Shaping a nanobody against endoribonuclease L-PSP

The target is a bacterial endoribonuclease L-PSP. Its binding site combines a helix bearing an exposed tryptophan, a strand arginine, and loops that mix nonpolar and charged residues.

Target sequence: MSRDQERVQRIHSGGPWETEVGYSRAIRVGDRVLVSGTTAARGDDEPIPADAGQQARMAIETIATALEQAGAQLADVVRVRLFVVDLPVNGEAVLAAHGDTLGAVRPVISTLGVAALVDPRLKVEIEVEAIAGSGDVYEG

Starting nanobody: EVQLVESGGGLVQAGGSLGLSCSASGLLYGSPIMGWYRQAPGKQREFVARIAINGRTKYADTVKGRFTISRDNAKNTVYLQMNSLKPEDTAVYYCSSEIGPDVEYWGQGTLVTVSS

Backbone model:
């Protein structure tokens, strides 16, 4: 199959999770960019705020950086999945953060309540898919 | 809340041995990666050893053959057996656990002093 021969670009997290568990921050195949589920966690010494909206904004900032490293931008995002701990309590703040950052892009979106994330401090995890260059074309 | 507590540090003669342990509590599930780092006075913290949940290990070149990392997954505990100790091994030893991408915890450290 010829599609198995497309070049794959990996955007690395730089941490041991990558090699010891098997993980990429993002991958790009052709124009398609997939960004792994991303939280407000940013490594050693970085605080995780209690507010779910702030966590969503931090996650989206990290996603934006990963997209940029892959030659894309937030405007290129076509799909968003929001995984929210305690959706009745945290969902509104997370959706507001999405609206303020990706709302004008109008991606397809799923909002899902989940029982837990890997750390009890985390209230939201966001994954996105982008098509590089899709945001440069005015939709008619 | 997640906490890591080291124990086993102390004063030991060069050529001697010392065992460190680190217990993790408050985890939602077992930690995929646990490890040890050390920091000598006036130096940057450096990697010593790590062990994945599947038992795969990695060691800094400076400790290979002398140090052994192991873990007890049922107790969420990681161990560092240090043999053939040298004065250069003197440092505060820190336990680490990475429970997700960019989600990591550190212990407060335990002092190991190797006298000549």
């Amino acid at each position: 199959m010829s599609r198995d021969q497309e070049r794959v670009q990996r955007i690395h997290s730089g941490g041991p999770w990558e090699t010891e568990v098997g993980y990429s921050r993002a991958i790009r195949v052709g124009d398609r960019v997939l960004v792994s589920g991303t939280t407000a966690a940013r490594g050693d010494d970085e605080p995780i705020p209690a507010d779910a909206g702030q966590q969503a904004r931090m996650a989206i900032e990290t996603i934006a950086t990963a997209l940029e490293q892959a030659g894309a931008q937030l405007a290129d995002v076509v799909r968003v999945r929001l995984f929210v701990v305690d959706l009745p309590v945290n969902g509104e703040a997370v959706l507001a953060a999405h609206g303020d950052t990706l709302g004008a892009v109008r991606p397809v979106i799923s909002t899902l309540g989940v029982a837990a994330l890997v750390d009890p401090r985390l209230k939201v995890e966001i994954e996105v898919e982008a098509i590089a260059g899709s945001g440069d074309v005015y939709e008619g | 809340e997640v906490q890591l507590v080291e124990s086993g540090g102390g004063l030991v003669q060069a050529g001697g041995s010392l065992g460190l342990s680190c217990s993790a509590s408050g985890l939602l599930y077992g930690s995929p990666i646990m490890g040890w780092y050390r920091q000598a006075p006036g130096k940057q913290r450096e990697f010593v050893a790590r062990i994945a949940i599947n038992g795969r290990t990695k060691y800094a070149d400076t400790v290979k053959g002398r140090f052994t990392i192991s873990r007890d997954n049922a107790k969420n505990t990681v161990y560092l057996q240090m043999n053939s100790l040298k004065p250069e091994d003197t440092a505060v030893y820190y336990c680490s656990s990475e429970i997700g991408p960019d989600v990591e915890y550190w212990g407060q450290g335990t002092l190991v002093t190797v006298s000549s």

All structures and outcomes here are computed predictions, with no binding measured. Numbering is sequential along each chain, without an antibody scheme. Mutations always belong to the binder, and each variant is compared with the parent sequence, the best design so far.

Problem: Leu28 in CDR1 rests against target Pro120. What does Leu28Ile do?

Solution: Predicted binding is about the same, so the parent sequence stays. Ile28 adds target Ala116 and Asp119, while binder Tyr105 stops packing against target Arg121.

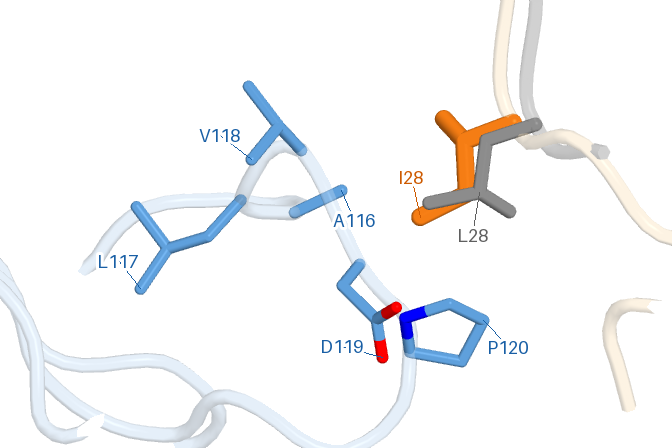
Leu28Ile, with the old side chain gray, the new one orange and target Ala116 to Pro120 blue. Here and below, any dashes link polar atoms that lie close in one sampled model; the text goes by what most predictions agree on, which may be fewer bonds.

Problem: Ile33 in CDR1 touches target Pro16, Trp17, Glu20 and Val21. How does Ile33Lys fare?

Solution: It brings a large predicted loss, and the binder cannot be placed reliably. This largely nonpolar patch probably tolerates a charge poorly, despite the nearby glutamate.

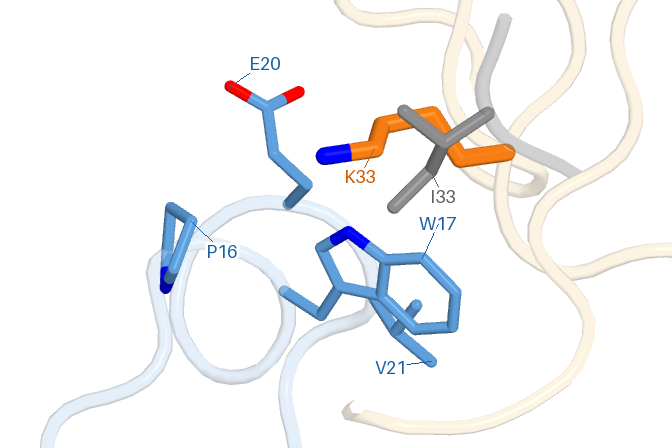
Ile33Lys beside target Pro16, Trp17, Glu20 and Val21.

Problem: Leu28Ile/Tyr29Trp/Pro32Gly/Tyr105Trp replaces CDR1 contacts with target Pro120, Val118 and Trp17, and CDR3 hydrogen bonds to target Asp119 and Arg121. What follows?

Solution: The variant is a far poorer predicted binder, with no dependable placement. Glycine may loosen CDR1, or the tryptophans may crowd the interface.

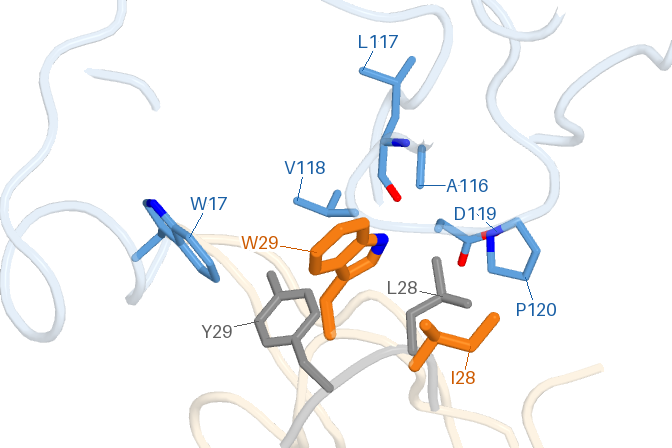
Leu28Ile/Tyr29Trp overlaid on the parent pose, near target Trp17, Val118 and Pro120.

Problem: In CDR3, Glu98 touches target Pro16 and Trp17, Gly100 grazes target Trp17 and Val118, Asp102 forms a salt bridge with target Arg25, and Val103 meets target Ala41 and Asp119. What about Glu98Asp/Gly100Ile/Asp102Gln/Val103Tyr?

Solution: It is much less likely to bind, by the model. Its pose is uncertain, but the missing charge at 102 and the added bulk are plausible causes.

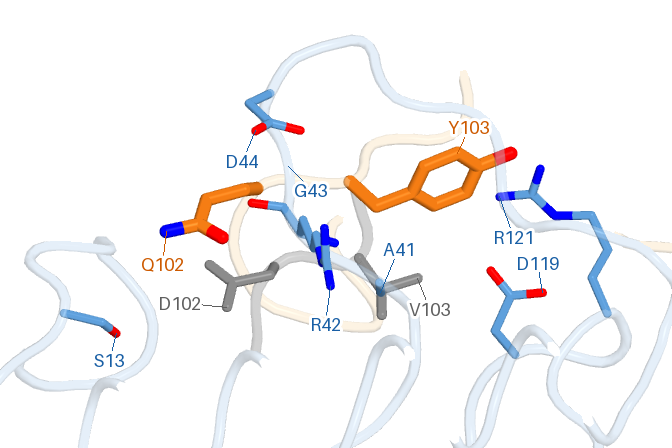
Asp102Gln/Val103Tyr near target Ala41 to Asp44, Asp119 and Arg121.

Problem: Leu28Val shortens the side chain touching target Pro120. Does that matter?

Solution: The prediction hardly moves, and the parent sequence stands. Val28 also reaches target Val118 and Asp119, suggesting that several aliphatic shapes fit.

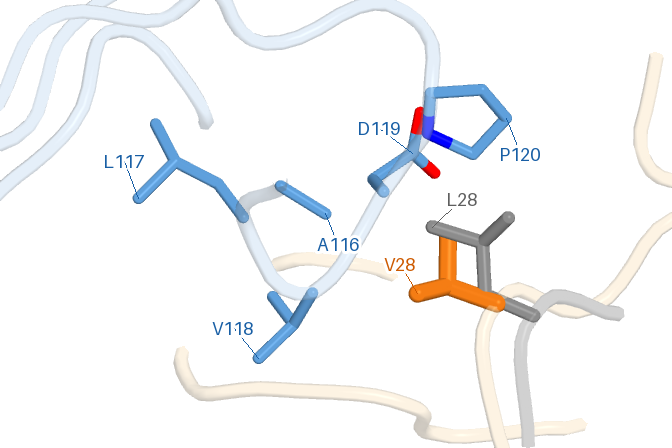
Leu28Val beside target Ala116 to Pro120.

Problem: Glu98Leu/Pro101Gly/Asp102Lys/Glu104Asp alters CDR3 residues touching target Pro16, Trp17, Tyr23, Arg25 and Ala41 to Asp44. What is the effect?

Solution: It is predicted to impair binding severely, leaving no trustworthy pose. Lys102 may repel target Arg25, and losing proline may relax the loop.

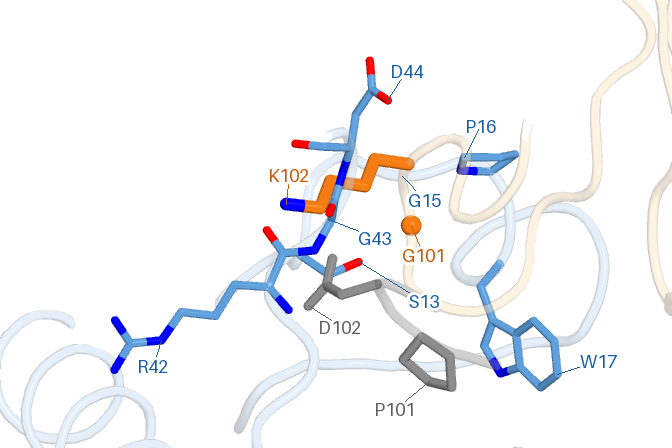
Pro101Gly/Asp102Lys overlaid on the parent pose, near target Trp17 and Arg42 to Asp44.

Problem: Binder Glu98 lies against target Pro16 and Trp17. What does Glu98Leu do alone?

Solution: It gives a predicted gain and becomes the parent sequence. Leu98 touches the same two rings, which probably suit a hydrocarbon better than a partly buried carboxylate. The previous loss therefore likely arises from the accompanying mutations.

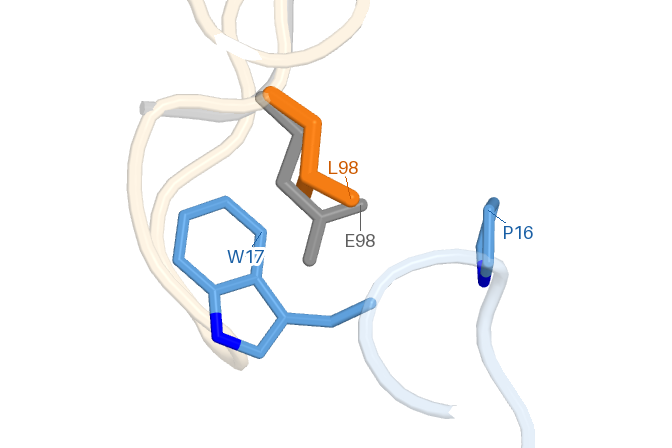
Glu98Leu against target Pro16 and Trp17.

Problem: Binder Leu28 and Ile99 both touch target Asp119, Gly100 skims target Trp17 and Val118, and Asp102 pairs with target Arg25. How does Leu28Ile/Ile99Val/Gly100Phe/Asp102His compare?

Solution: It is far inferior by the score, with its docking unresolved. Phenylalanine may lack room, and histidine probably cannot replace the salt bridge.

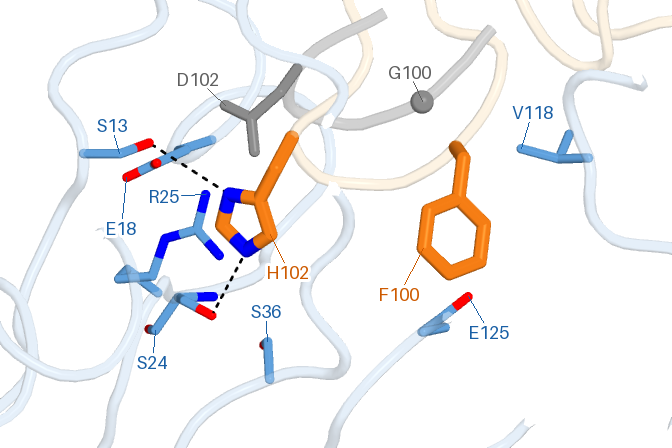
Gly100Phe/Asp102His near target Glu18, Arg25 and Val118.

Problem: Arg50 in CDR2 forms a salt bridge with target Glu20. Leu28Tyr/Pro32Leu/Arg50Lys/Tyr105Gln changes it along with contacts to target Trp17 and Asp119 to Arg121. What happens?

Solution: A large predicted loss follows. Without a reliable complex, contacts cannot explain it, though bulkier residues may distort CDR1.

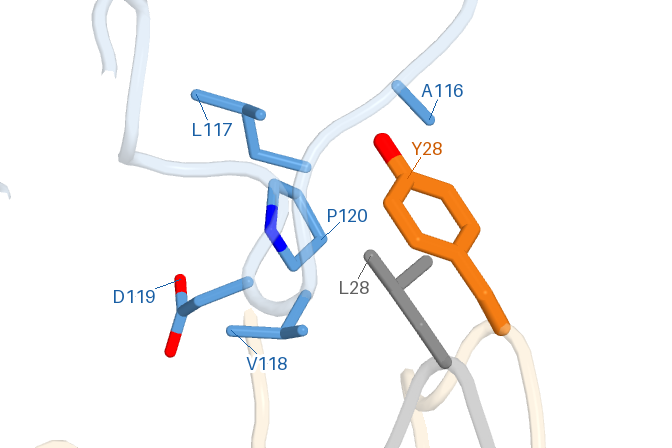
Leu28Tyr beside target Ala116 to Pro120.

Problem: Leu28Phe/Tyr29Phe/Arg50Gly/Leu98Arg changes residues touching target Val118 to Pro120, Glu20, Pro16 and Trp17. Where does it land?

Solution: This is a much poorer predicted binder, with no clear pose. Arg98 may put charge back against the target's rings, while Gly50 gives up the salt bridge.

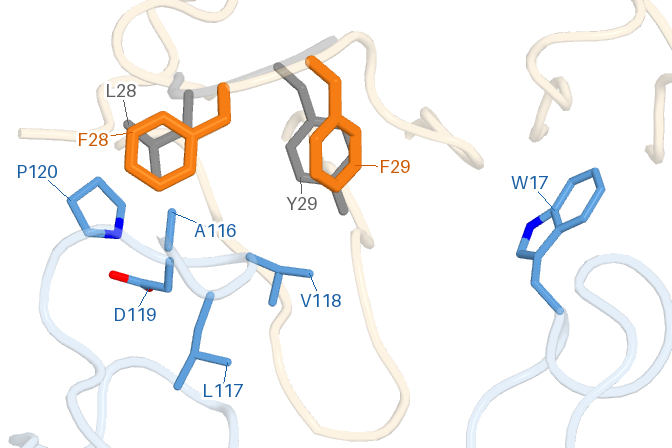
Leu28Phe/Tyr29Phe near target Trp17, Val118 and Pro120.

Problem: With Leu98 in place, binder Leu28 touches target Asp119 and Pro120. What does Leu28Ile do in this setting?

Solution: It is about level by the score and is not kept. Ile28 adds target Val118, showing that an extra contact need not improve a prediction.

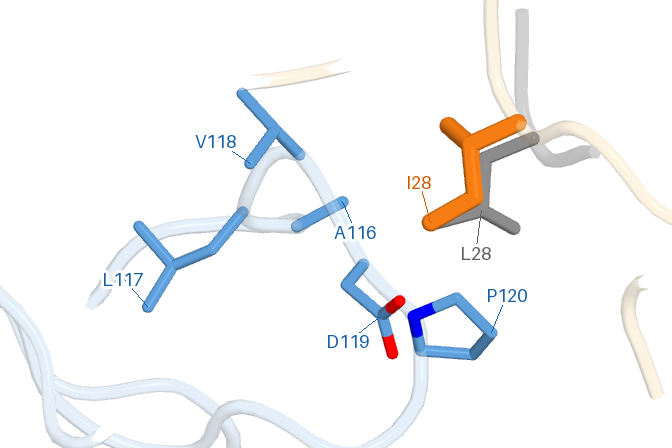
Leu28Ile near target Val118, Asp119 and Pro120.

Problem: Binder Pro101 sits against target Trp17 and Tyr23. Leu28Val/Ile33Val/Pro101Arg/Asp102Asn replaces it and residues contacting target Pro120, the helix and Arg25. What results?

Solution: By the model, binding is far less likely, and the placement is doubtful. Adding positive charge and removing negative charge near target Arg25 may be responsible.

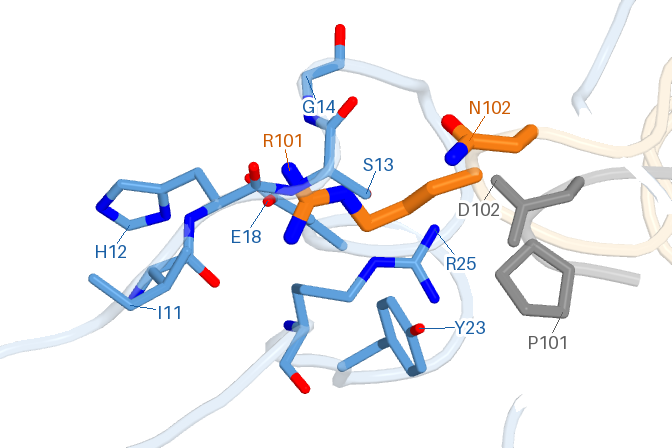
Pro101Arg/Asp102Asn overlaid on the parent pose, near target Glu18, Tyr23 and Arg25.

Problem: Binder Leu28 and Ile99 touch target Asp119, Arg50 contacts target Pro16 and Glu20, and Glu104 has no steady partner. How does Leu28Ile/Arg50Tyr/Ile99Val/Glu104Tyr fare?

Solution: It is predicted to improve binding, and all four mutations enter the parent sequence. Tyr50 lies against target Pro16 and Glu20 and hydrogen bonds to Thr19 and Glu20. Tyr104 touches target Gly43 and makes a backbone hydrogen bond with Arg121. Ile28 retains target Pro120, and Val99 retains target Asp119. The tyrosines plausibly help by combining packing with hydrogen bonding, but neither is isolated here.

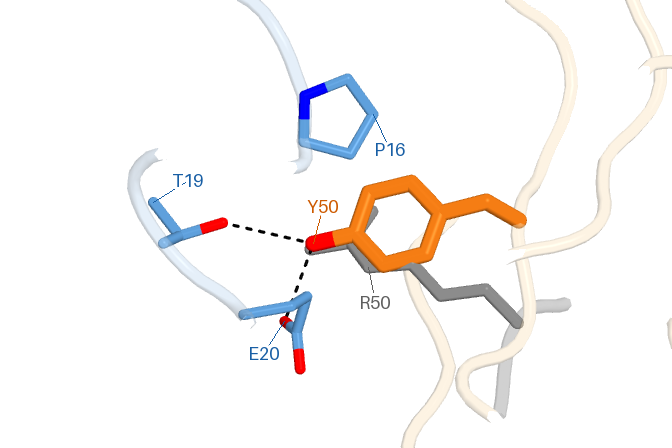
Arg50Tyr beside target Pro16, Thr19 and Glu20.

Problem: Binder Val99, Val103 and Tyr105 all touch target Asp119, Val103 also reaches target Ala41 and Leu122, and Gly100 makes little contact. What does Val99Pro/Gly100Ser/Val103Ile/Tyr105Arg do?

Solution: The variant is inferior by the score. Ser100 gains a backbone hydrogen bond with target Trp17, but Pro99 makes only glancing contact and Ile103 loses target Leu122. Arg105 forms a salt bridge with target Asp119 while sitting near positive Arg121. Repulsion and lost packing may outweigh the new bonds.

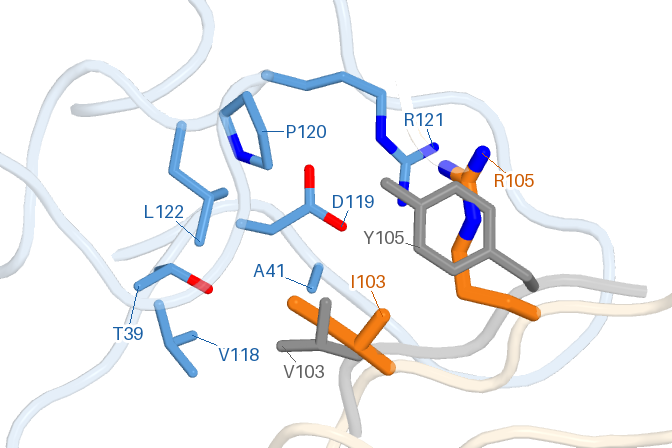
Val103Ile/Tyr105Arg near target Ala41, Asp119, Arg121 and Leu122.

Problem: Binder Tyr104 contacts target Gly43 and Arg121. What is the effect of Tyr104Asp?

Solution: The result is a predicted loss. Asp104 touches target Trp17 instead, and binder Leu98, Val99 and Asp102 each lose some packing. The tyrosine may help seat CDR3.

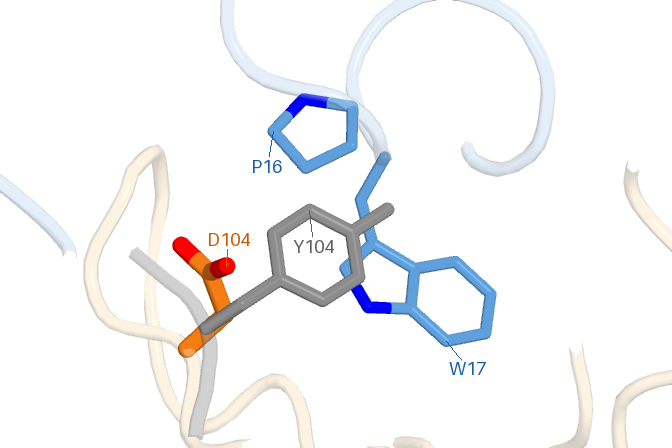
Tyr104Asp near target Pro16 and Trp17, with the parent overlaid on the new pose.

Problem: Binder Tyr105 lies against target Asp119 and Arg121, hydrogen bonding to the former. How does Tyr105Asn compare?

Solution: It is a better predicted binder and is kept. Asn105 hydrogen bonds to both residues, probably because its compact amide can donate to aspartate and accept from arginine. Binder Val2 and Ile28 also gain contacts with that target loop.

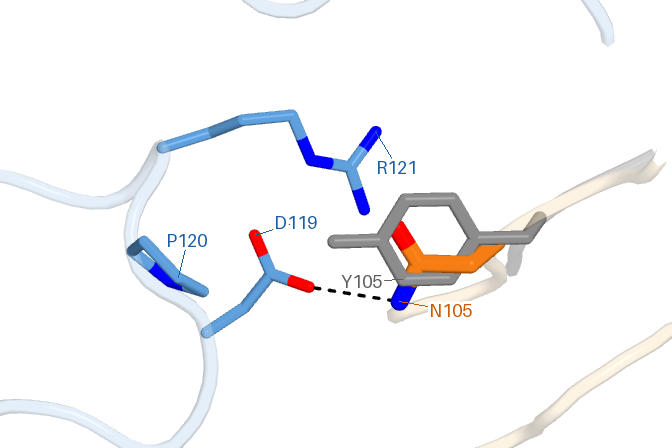
Tyr105Asn beside target Asp119, Pro120 and Arg121.

The best design overall carries Leu28Ile/Arg50Tyr/Glu98Leu/Ile99Val/Glu104Tyr/Tyr105Asn. It is a far better predicted binder than the start, with a confidently modelled interface.

Final sequence: EVQLVESGGGLVQAGGSLGLSCSASGLIYGSPIMGWYRQAPGKQREFVAYIAINGRTKYADTVKGRFTISRDNAKNTVYLQMNSLKPEDTAVYYCSSLVGPDVYNWGQGTLVTVSS

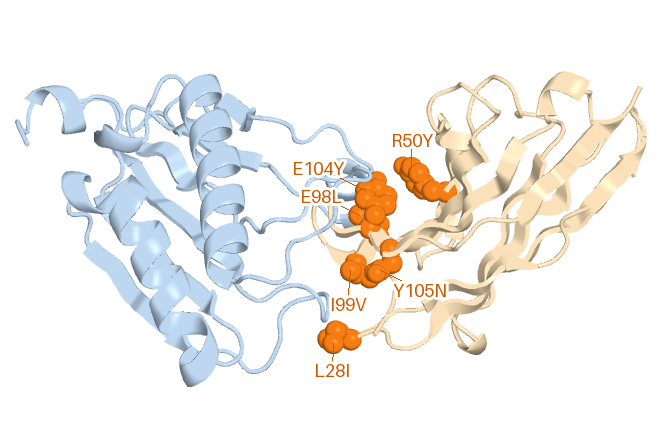
The final complex, with the target pale blue, the binder pale orange and the mutated side chains as orange spheres.

The predictions favor nonpolar cover for target Pro16 and Trp17, supplied by binder Pro32, Ile33, Leu98 and Pro101, with Tyr50 reaching target Glu20. Against the target loop from Val118 to Leu122, they favor aliphatic binder residues at 28, 99 and 103 and a small amide at 105. Leucine, isoleucine and valine do about equally well at 28, while tyrosine is preferred to aspartate at 104.

They also favor keeping binder Asp102 opposite target Arg25 and avoiding bulk at 100, although these positions change only alongside others. The clearest things to avoid are lysine at binder position 33 and an acid at 98 or 104.